# Mutating a minibinder against a bacterial hydrogenase maturation protease

The target is a bacterial hydrogenase maturation protease: MSGEKIKKILIFGYGNVLRGDDGLGQMLSEKIEALRLEGVTCESDIQLEIEDSAIAAEHGIIVFADSSVDCKEPYEFTKLSPKESVSITSHSVAPEGILHLAGLCFNSSVQGYLLAIRGYEFNFFVDRISKQAEQNLNEAFEFLKGFISDNCEIHI

The starting minibinder: MSKRLERSLSRLQKLEESLAEIAAEAEASSDSSESSRELREAVLALQRFVRSKIPDRERKLARARQ

The predicted pose of the binder on its target:
């Protein structure tokens, strides 16, 4: 029995953990992973890669977690639409591009959200976030737990 | 480490295979519209890009298994 009646949720946190507050997305994903919630998969990486569309396609919901220098404090949560354009020359892929490829290549109806966490200090410094960013991370964590609870029928 | 590389390679292969199928379907189509040609060209470029990443991932996986 595969548990096909539960919504599978992917939390994908990204950013450079060696650039101060740019580590917020990965830290959020790690905090959720530590809860060991059934039906929730967590991924962390420095940046999105084109092949991440394959794992996104395996889920009903993906939440992209990232830092932002200019979003509303403490964070902004936005539903995304797939975007057709994907930049191959830069080797970078935006969350909307991941959603587009999931639909195009895997016929997926995965729904995507961006959880942008307000950050302040992005200097090269080993694995440390600013104090205000830590407060924002904690608020985003509590929000995301609630979102997961509302959208995942199996959790503990 | 090895398991992470295995998953990445598998995902790249699945993506490459899907793009190849889409490209083949587009090539078999006789639709000559500008939109169809642009889609085909974009898919082919993307397929080439994904295909180019596979050998590097295979080499990394082979080294991780030593």
């Amino acid at each position: 029995m595969s548990g096909e009646k539960i919504k599978k949720i992917l939390i994908f946190g990204y950013g450079n953990v060696l650039r101060g507050d740019d580590g917020l997305g990965q830290m959020l994903s790690e905090k959720i992973e530590a809860l060991r919630l059934e039906g929730v998969t967590c991924e962390s990486d420095i940046q999105l890669e084109i092949e991440d569309s394959a794992i996104a396609a395996e889920h009903g919901i993906i939440v992209f977690a990232d830092s932002s220098v200019d979003c509303k404090e403490p964070y902004e949560f936005t539903k995304l639409s797939p975007k057709e354009s994907v930049s191959i020359t830069s080797h970078s892929v935006a969350p909307e591009g991941i959603l587009h490829l999931a639909g195009l290549c895997f016929n997926s109806s995965v729904q995507g959200y961006l959880l942008a966490i307000r950050g302040y200090e992005f200097n090269f410094f080993v694995d440390r976030i600013s104090k205000q960013a830590e407060q924002n991370l904690n608020e985003a964590f509590e929000f995301l737990k609630g979102f997961i609870s509302d959208n995942c029928e199996i959790h503990i | 480490m090895s398991k992470r590389l295995e998953r990445s390679l598998s995902r790249l292969q699945k993506l490459e295979e899907s793009l190849a199928e889409i490209a083949a379907e587009a090539e078999a189509s006789s639709d000559s519209s500008e939109s169809s040609r642009e889609l085909r060209e974009a898919v082919l470029a993307l397929q080439r890009f994904v295909r180019s990443k596979i050998p590097d991932r295979e080499r990394k996986l082979a080294r991780a298994r030593q």

Every structure and outcome here is a computed prediction, and none has been tested by experiment.

1. The first variant combines p.Leu12Ser and p.Leu19Trp in the binder's first helix, where the leucines rest against target Glu51 and Cys105, respectively. With these mutations, predicted affinity falls sharply. No reliable bound structure emerges, so contacts cannot explain the drop. The starting design remains the incumbent, the best so far and the basis for the next variant.

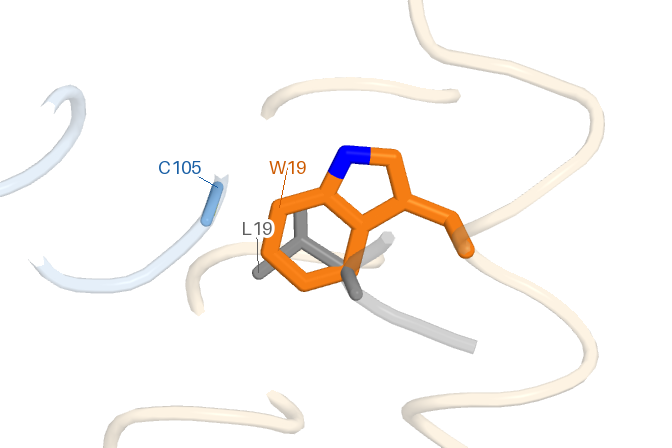
Here p.Leu19Trp is overlaid on the starting pose beside target Cys105, with the old side chain gray, the new one orange and the target blue. Here and below, any dashes link polar atoms that lie close in one sampled model; some don't hold up in repeat predictions, and the text doesn't count them.

2. Next come p.Lys14Ile and p.Leu19Gln. Binder Lys14 forms a salt bridge with target Glu58 and leans on target Phe106, while binder Leu19 meets target Cys105. The predicted effect on binding, judged against the incumbent, is a reduction. Isoleucine keeps the Phe106 contact without the bridge, and glutamine only grazes Cys105, so lost charge pairing or looser packing could be responsible.

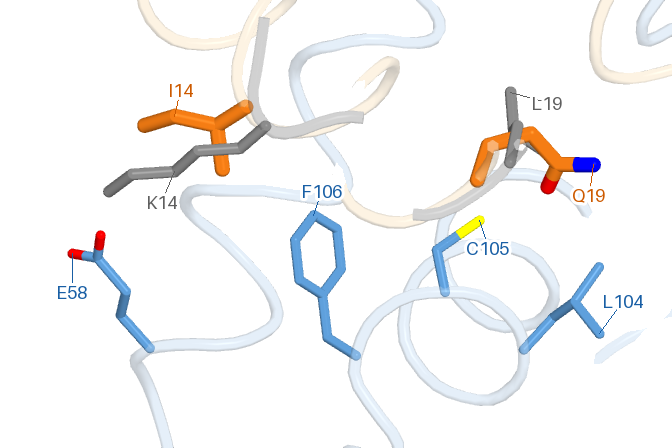
Mutations p.Lys14Ile and p.Leu19Gln appear with target Glu58, Cys105 and Phe106.

3. This variant pairs p.Lys14Glu, at the bridge to target Glu58, with p.Ser18Thr, where serine hydrogen-bonds to the backbone of target Cys105. It is expected to leave the binder less able to bind. Both new residues still touch the target, but both polar interactions disappear, and the new glutamate may repel Glu58.

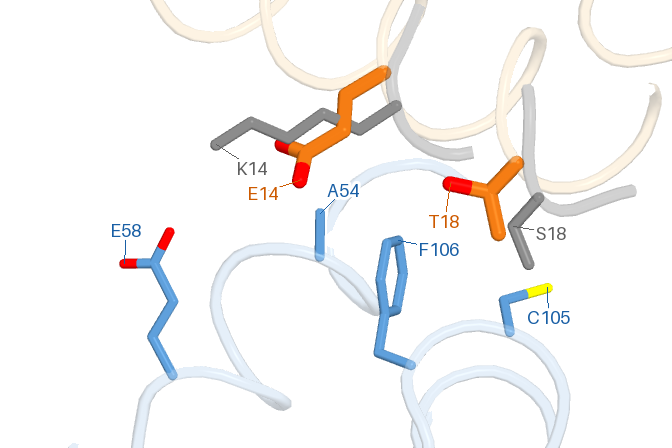
Mutations p.Lys14Glu and p.Ser18Thr appear with target Glu58, Cys105 and Phe106.

4. Mutations p.Arg11Ala and p.Ser18Asp replace that same serine and a first-helix arginine that bridges to target Glu43 and lies across target Glu51, Ala54 and Ile55. Where both are made, computed affinity plunges. The binder's placement is uncertain, but alanine may cover too little surface, and aspartate may suit a nonpolar neighborhood poorly.

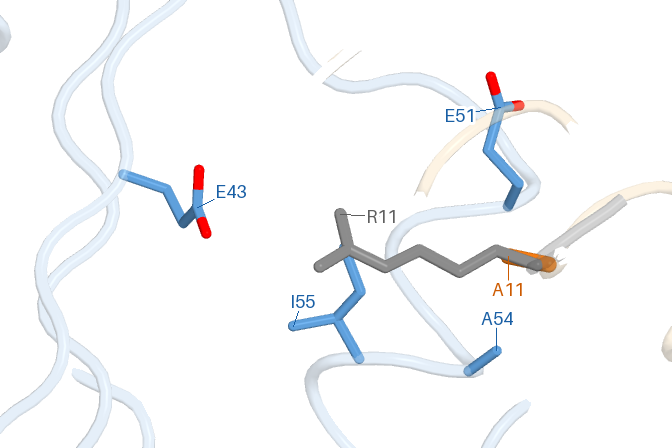
Mutation p.Arg11Ala is shown with target Glu43, Glu51, Ala54 and Ile55.

5. Here p.Leu12Phe alters the leucine against target Glu51, and p.Val50Ala alters a second-helix valine against target Ile50. The modelled effect on binding is a large reduction. There is no dependable complex to inspect, though enlarging one side chain while shrinking another could upset the packing.

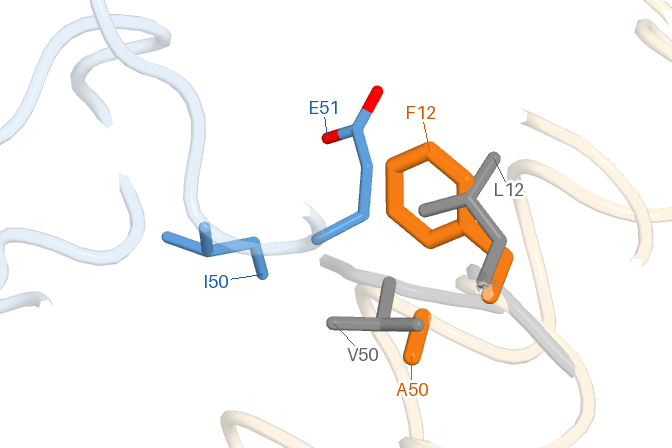
Mutations p.Leu12Phe and p.Val50Ala are drawn with target Ile50 and Glu51.

6. The p.Leu12Asn and p.Ser18Met variant changes residues touching target Glu51 and Cys105, respectively. It is predicted to leave the binder far less able to bind, and its position on the target is unresolved. Asparagine may be too polar for its site, or methionine too long.

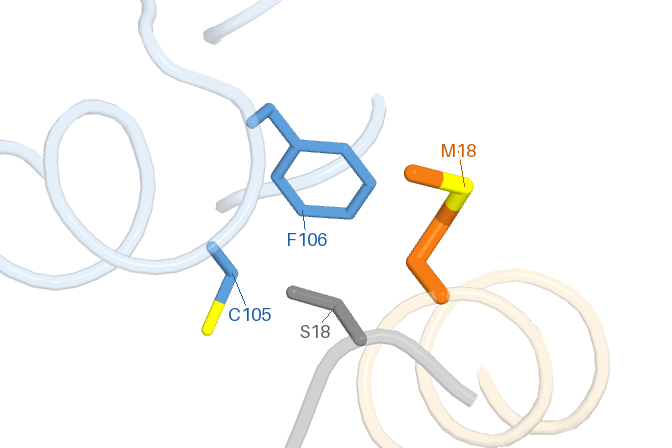
Mutation p.Ser18Met appears beside target Cys105 and Phe106.

7. Mutations p.Arg11Leu and p.Leu12Tyr change neighbors that both contact target Glu51. Where they are made, predicted affinity drops steeply. Without a trustworthy bound arrangement, the cause remains open.

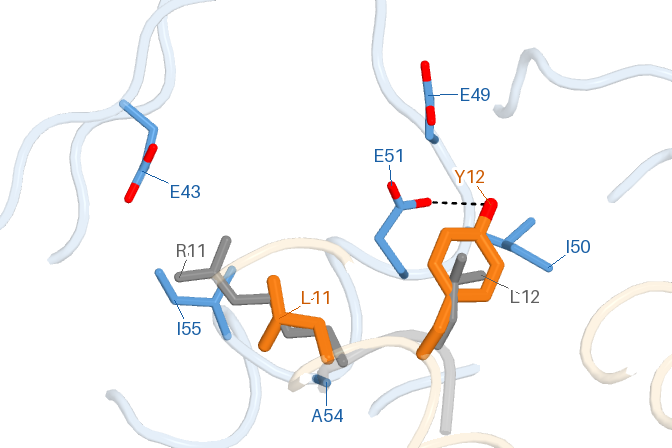
Mutations p.Arg11Leu and p.Leu12Tyr appear with target residues including Glu43, Glu51 and Ile55.

8. In the second helix, p.Ala45Asp replaces an alanine that brushes target Ile88, and p.Arg48Val an arginine with no lasting target contact. The computed effect on binding is an improvement, and both mutations enter the incumbent. Neither new residue holds a steady contact, and binder Val50 stops packing against target Ile50, so the contacts do not explain the gain.

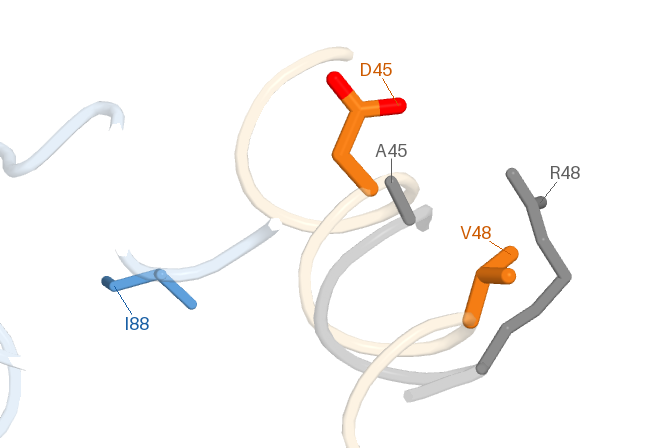
Mutations p.Ala45Asp and p.Arg48Val are shown with target Ile88.

9. Next, p.Lys14Val changes the partner of target Glu58, and p.Leu39Val a second-helix leucine that skims target Leu104. This variant is expected to be less able to bind than the new incumbent. Binder Val14 still meets target Phe106, while Val39 has no consistent partner. The missing salt bridge is a plausible cause.

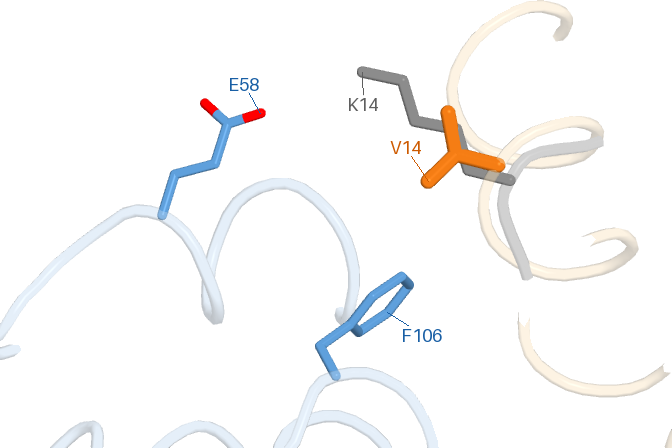
Mutation p.Lys14Val appears with target Glu58 and Phe106.

10. Mutations p.Leu39Met and p.Ala42Lys alter second-helix residues in glancing contact with target Leu104 and Glu84, respectively. With both, predicted affinity is roughly preserved, and the incumbent stays. Methionine still only skims Leu104, while lysine gains a salt bridge to Glu84. That glutamate sits in a loop, where flexibility and water may make a charge pair worth little.

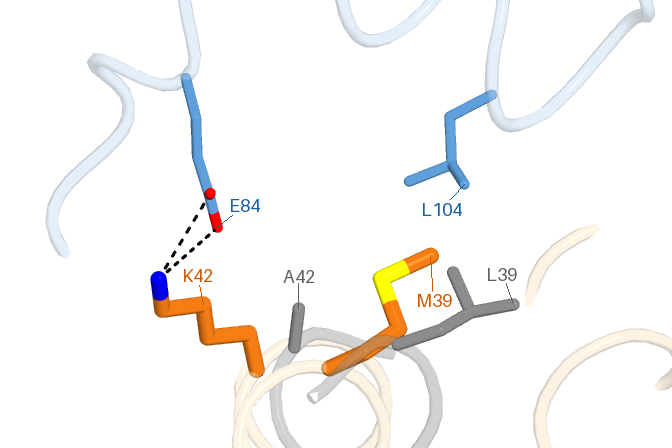
Mutations p.Leu39Met and p.Ala42Lys are drawn with target Leu104 and Glu84.

11. This variant joins p.Ser8Asn, at a first-helix hydrogen bond to target Glu51, with p.Lys14Tyr, at the bridge to target Glu58. The predicted effect on binding is a large reduction. Asparagine only brushes target Asp45 and Glu51, and tyrosine rests on target Phe106 but supplies no positive charge. Losing two polar links together probably contributes.

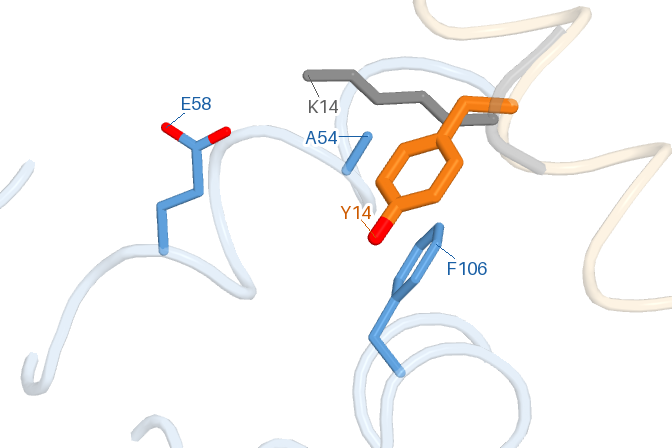
Mutation p.Lys14Tyr is shown with target Ala54, Glu58 and Phe106.

12. Mutations p.Arg4Gln and p.Lys14Phe replace first-helix residues that bridge to target Asp45 and Glu58, respectively. The variant is modelled as far less able to bind, with no well-defined docking position. Removing two positive charges likely weakens attraction to this acidic surface.

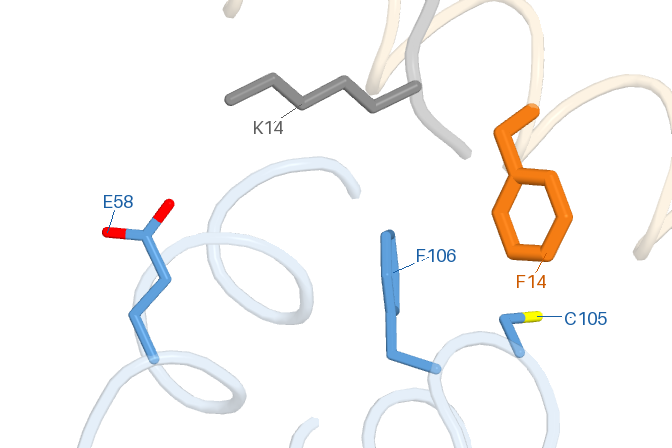
Mutation p.Lys14Phe appears with target Glu58, Cys105 and Phe106.

13. With p.Arg11Tyr and p.Leu12His, rings replace two binder side chains lying against target Glu51. Computed affinity falls a long way, and the complex is too uncertain to read. This is the fifth replacement of binder Leu12 to accompany a large loss, suggesting that leucine's shape matters, although it never changes alone.

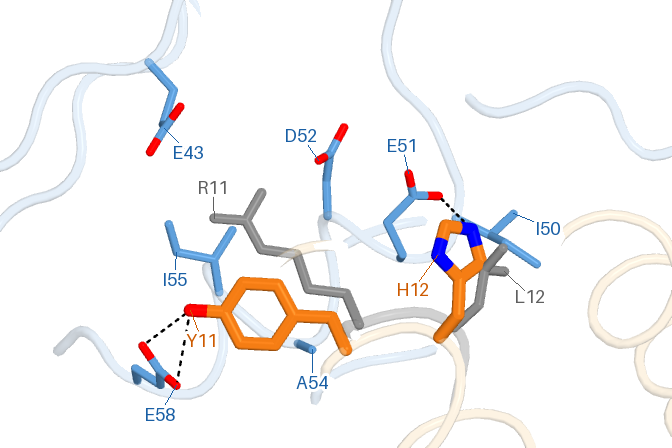
Mutations p.Arg11Tyr and p.Leu12His appear with target residues including Glu43, Glu51 and Ala54.

14. Here p.Arg11Lys changes the partner of target Glu43, and p.Leu15Tyr a first-helix leucine nestled among target Ile50, Cys105 and Phe106. The expected effect on binding is a severe reduction. No credible pose results. Tyrosine may crowd that nonpolar cluster, though the lysine could also contribute.

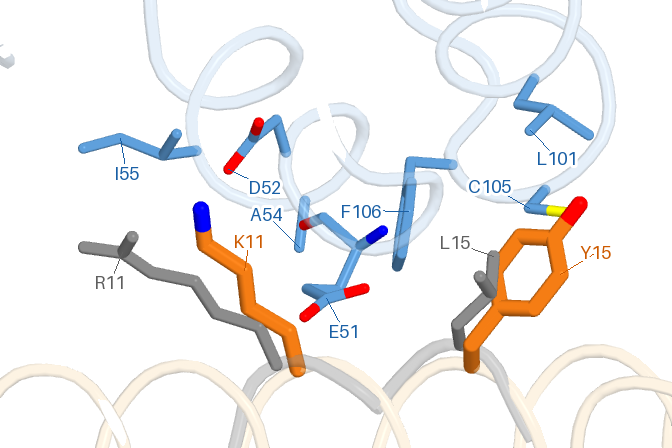
Mutations p.Arg11Lys and p.Leu15Tyr are overlaid on the incumbent's pose near target Glu51, Ile55, Cys105 and Phe106.

15. In the second helix, p.Leu46Glu replaces a leucine touching target Ile88 and Leu101, and p.Phe49Leu a ring touching target Ile50 and His91. The variant is predicted to leave the binder less able to bind. Of those contacts, glutamate keeps only Leu101 and the new leucine only Ile50. Reduced coverage of the target loop, or charge beside nonpolar residues, may be the cost.

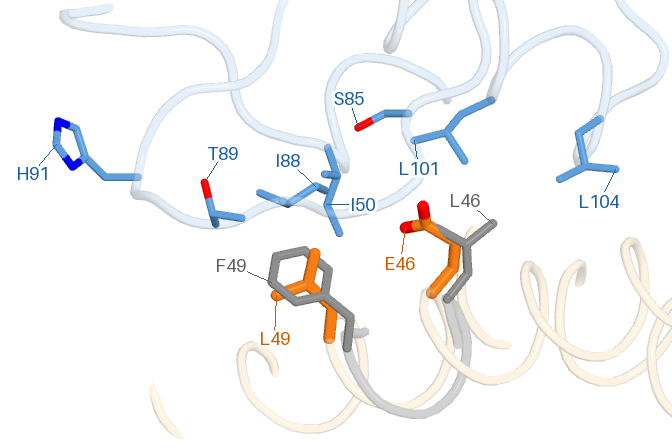
Mutations p.Leu46Glu and p.Phe49Leu are drawn with target Ile50, Ile88, His91 and Leu101.

16. Mutations p.Ser18Ala and p.Ala20Glu change the serine hydrogen-bonded to target Cys105 and a first-helix alanine with no regular target partner. Where they are made, predicted affinity climbs, and both join the incumbent. Binder Ala18 nestles against target Cys105 and Phe106, while binder Glu20 makes no stable contact. A small nonpolar group may suit this patch better than a hydroxyl, though the glutamate could help indirectly.

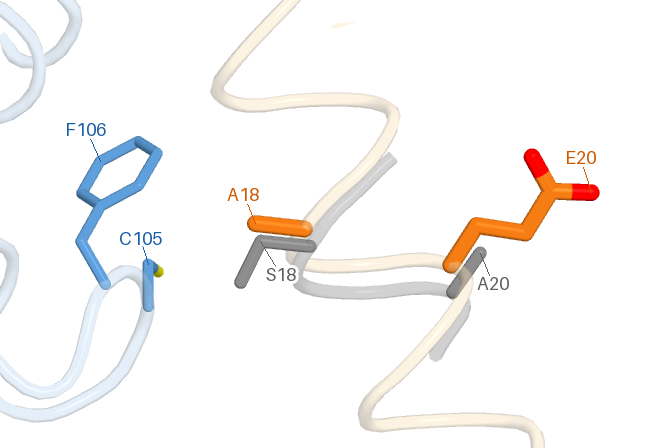
Mutations p.Ser18Ala and p.Ala20Glu appear with target Cys105 and Phe106.

17. Here p.Arg11Trp replaces the arginine bridging to target Glu43, and p.Phe49Met a ring that now touches target Ile50 and Ile88. The modelled effect on binding is an improvement, and both are kept. Tryptophan gives up the bridge but covers target Glu43, Glu51, Ala54 and Ile55, while methionine reaches target Ile50, Val86, Ile88 and His91. Binder Arg4 picks up a bridge to Glu43, and binder Ser8 loses its hydrogen bond. A broad ring and a flexible chain may fit these surfaces better, but their contributions cannot be separated.

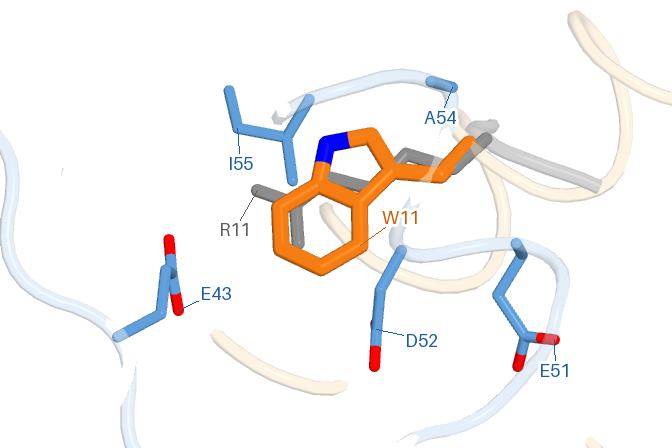
Mutation p.Arg11Trp is shown with target Glu43, Glu51, Ala54 and Ile55.

The best design carries p.Arg11Trp, p.Ser18Ala, p.Ala20Glu, p.Ala45Asp, p.Arg48Val and p.Phe49Met, and is predicted to bind far better than the start: MSKRLERSLSWLQKLEEALEEIAAEAEASSDSSESSRELREAVLDLQVMVRSKIPDRERKLARARQ

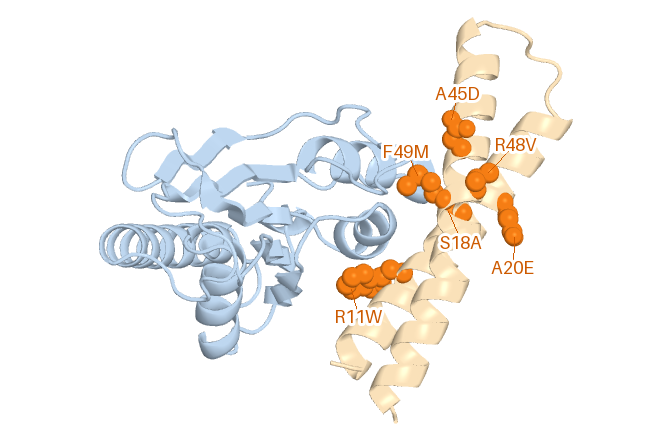
The final complex has the target in pale blue and the binder in pale orange, with mutated side chains as orange spheres.

Against this target, the predictions favor a nonpolar center edged with positive charge, although paired mutations make each single preference an inference. Binder Leu15, Ala18, Leu19 and Ile22 cover the target's Leu104 to Phe106 patch, while binder Leu46 and Met49 engage target Ile50 and the loop around Val86. Binder Arg4, Arg7, Lys14, Lys53 and Arg57 pair with the target's acidic side chains.

On the binder, the predictions favor leucine at 12 and 15, lysine at 14, a small side chain at 18, and tryptophan at 11 together with methionine at 49. They disfavor removing the charge at 14, replacing Leu12, adding bulk at 15, 18 or 19, and putting polar side chains at 19 or 46.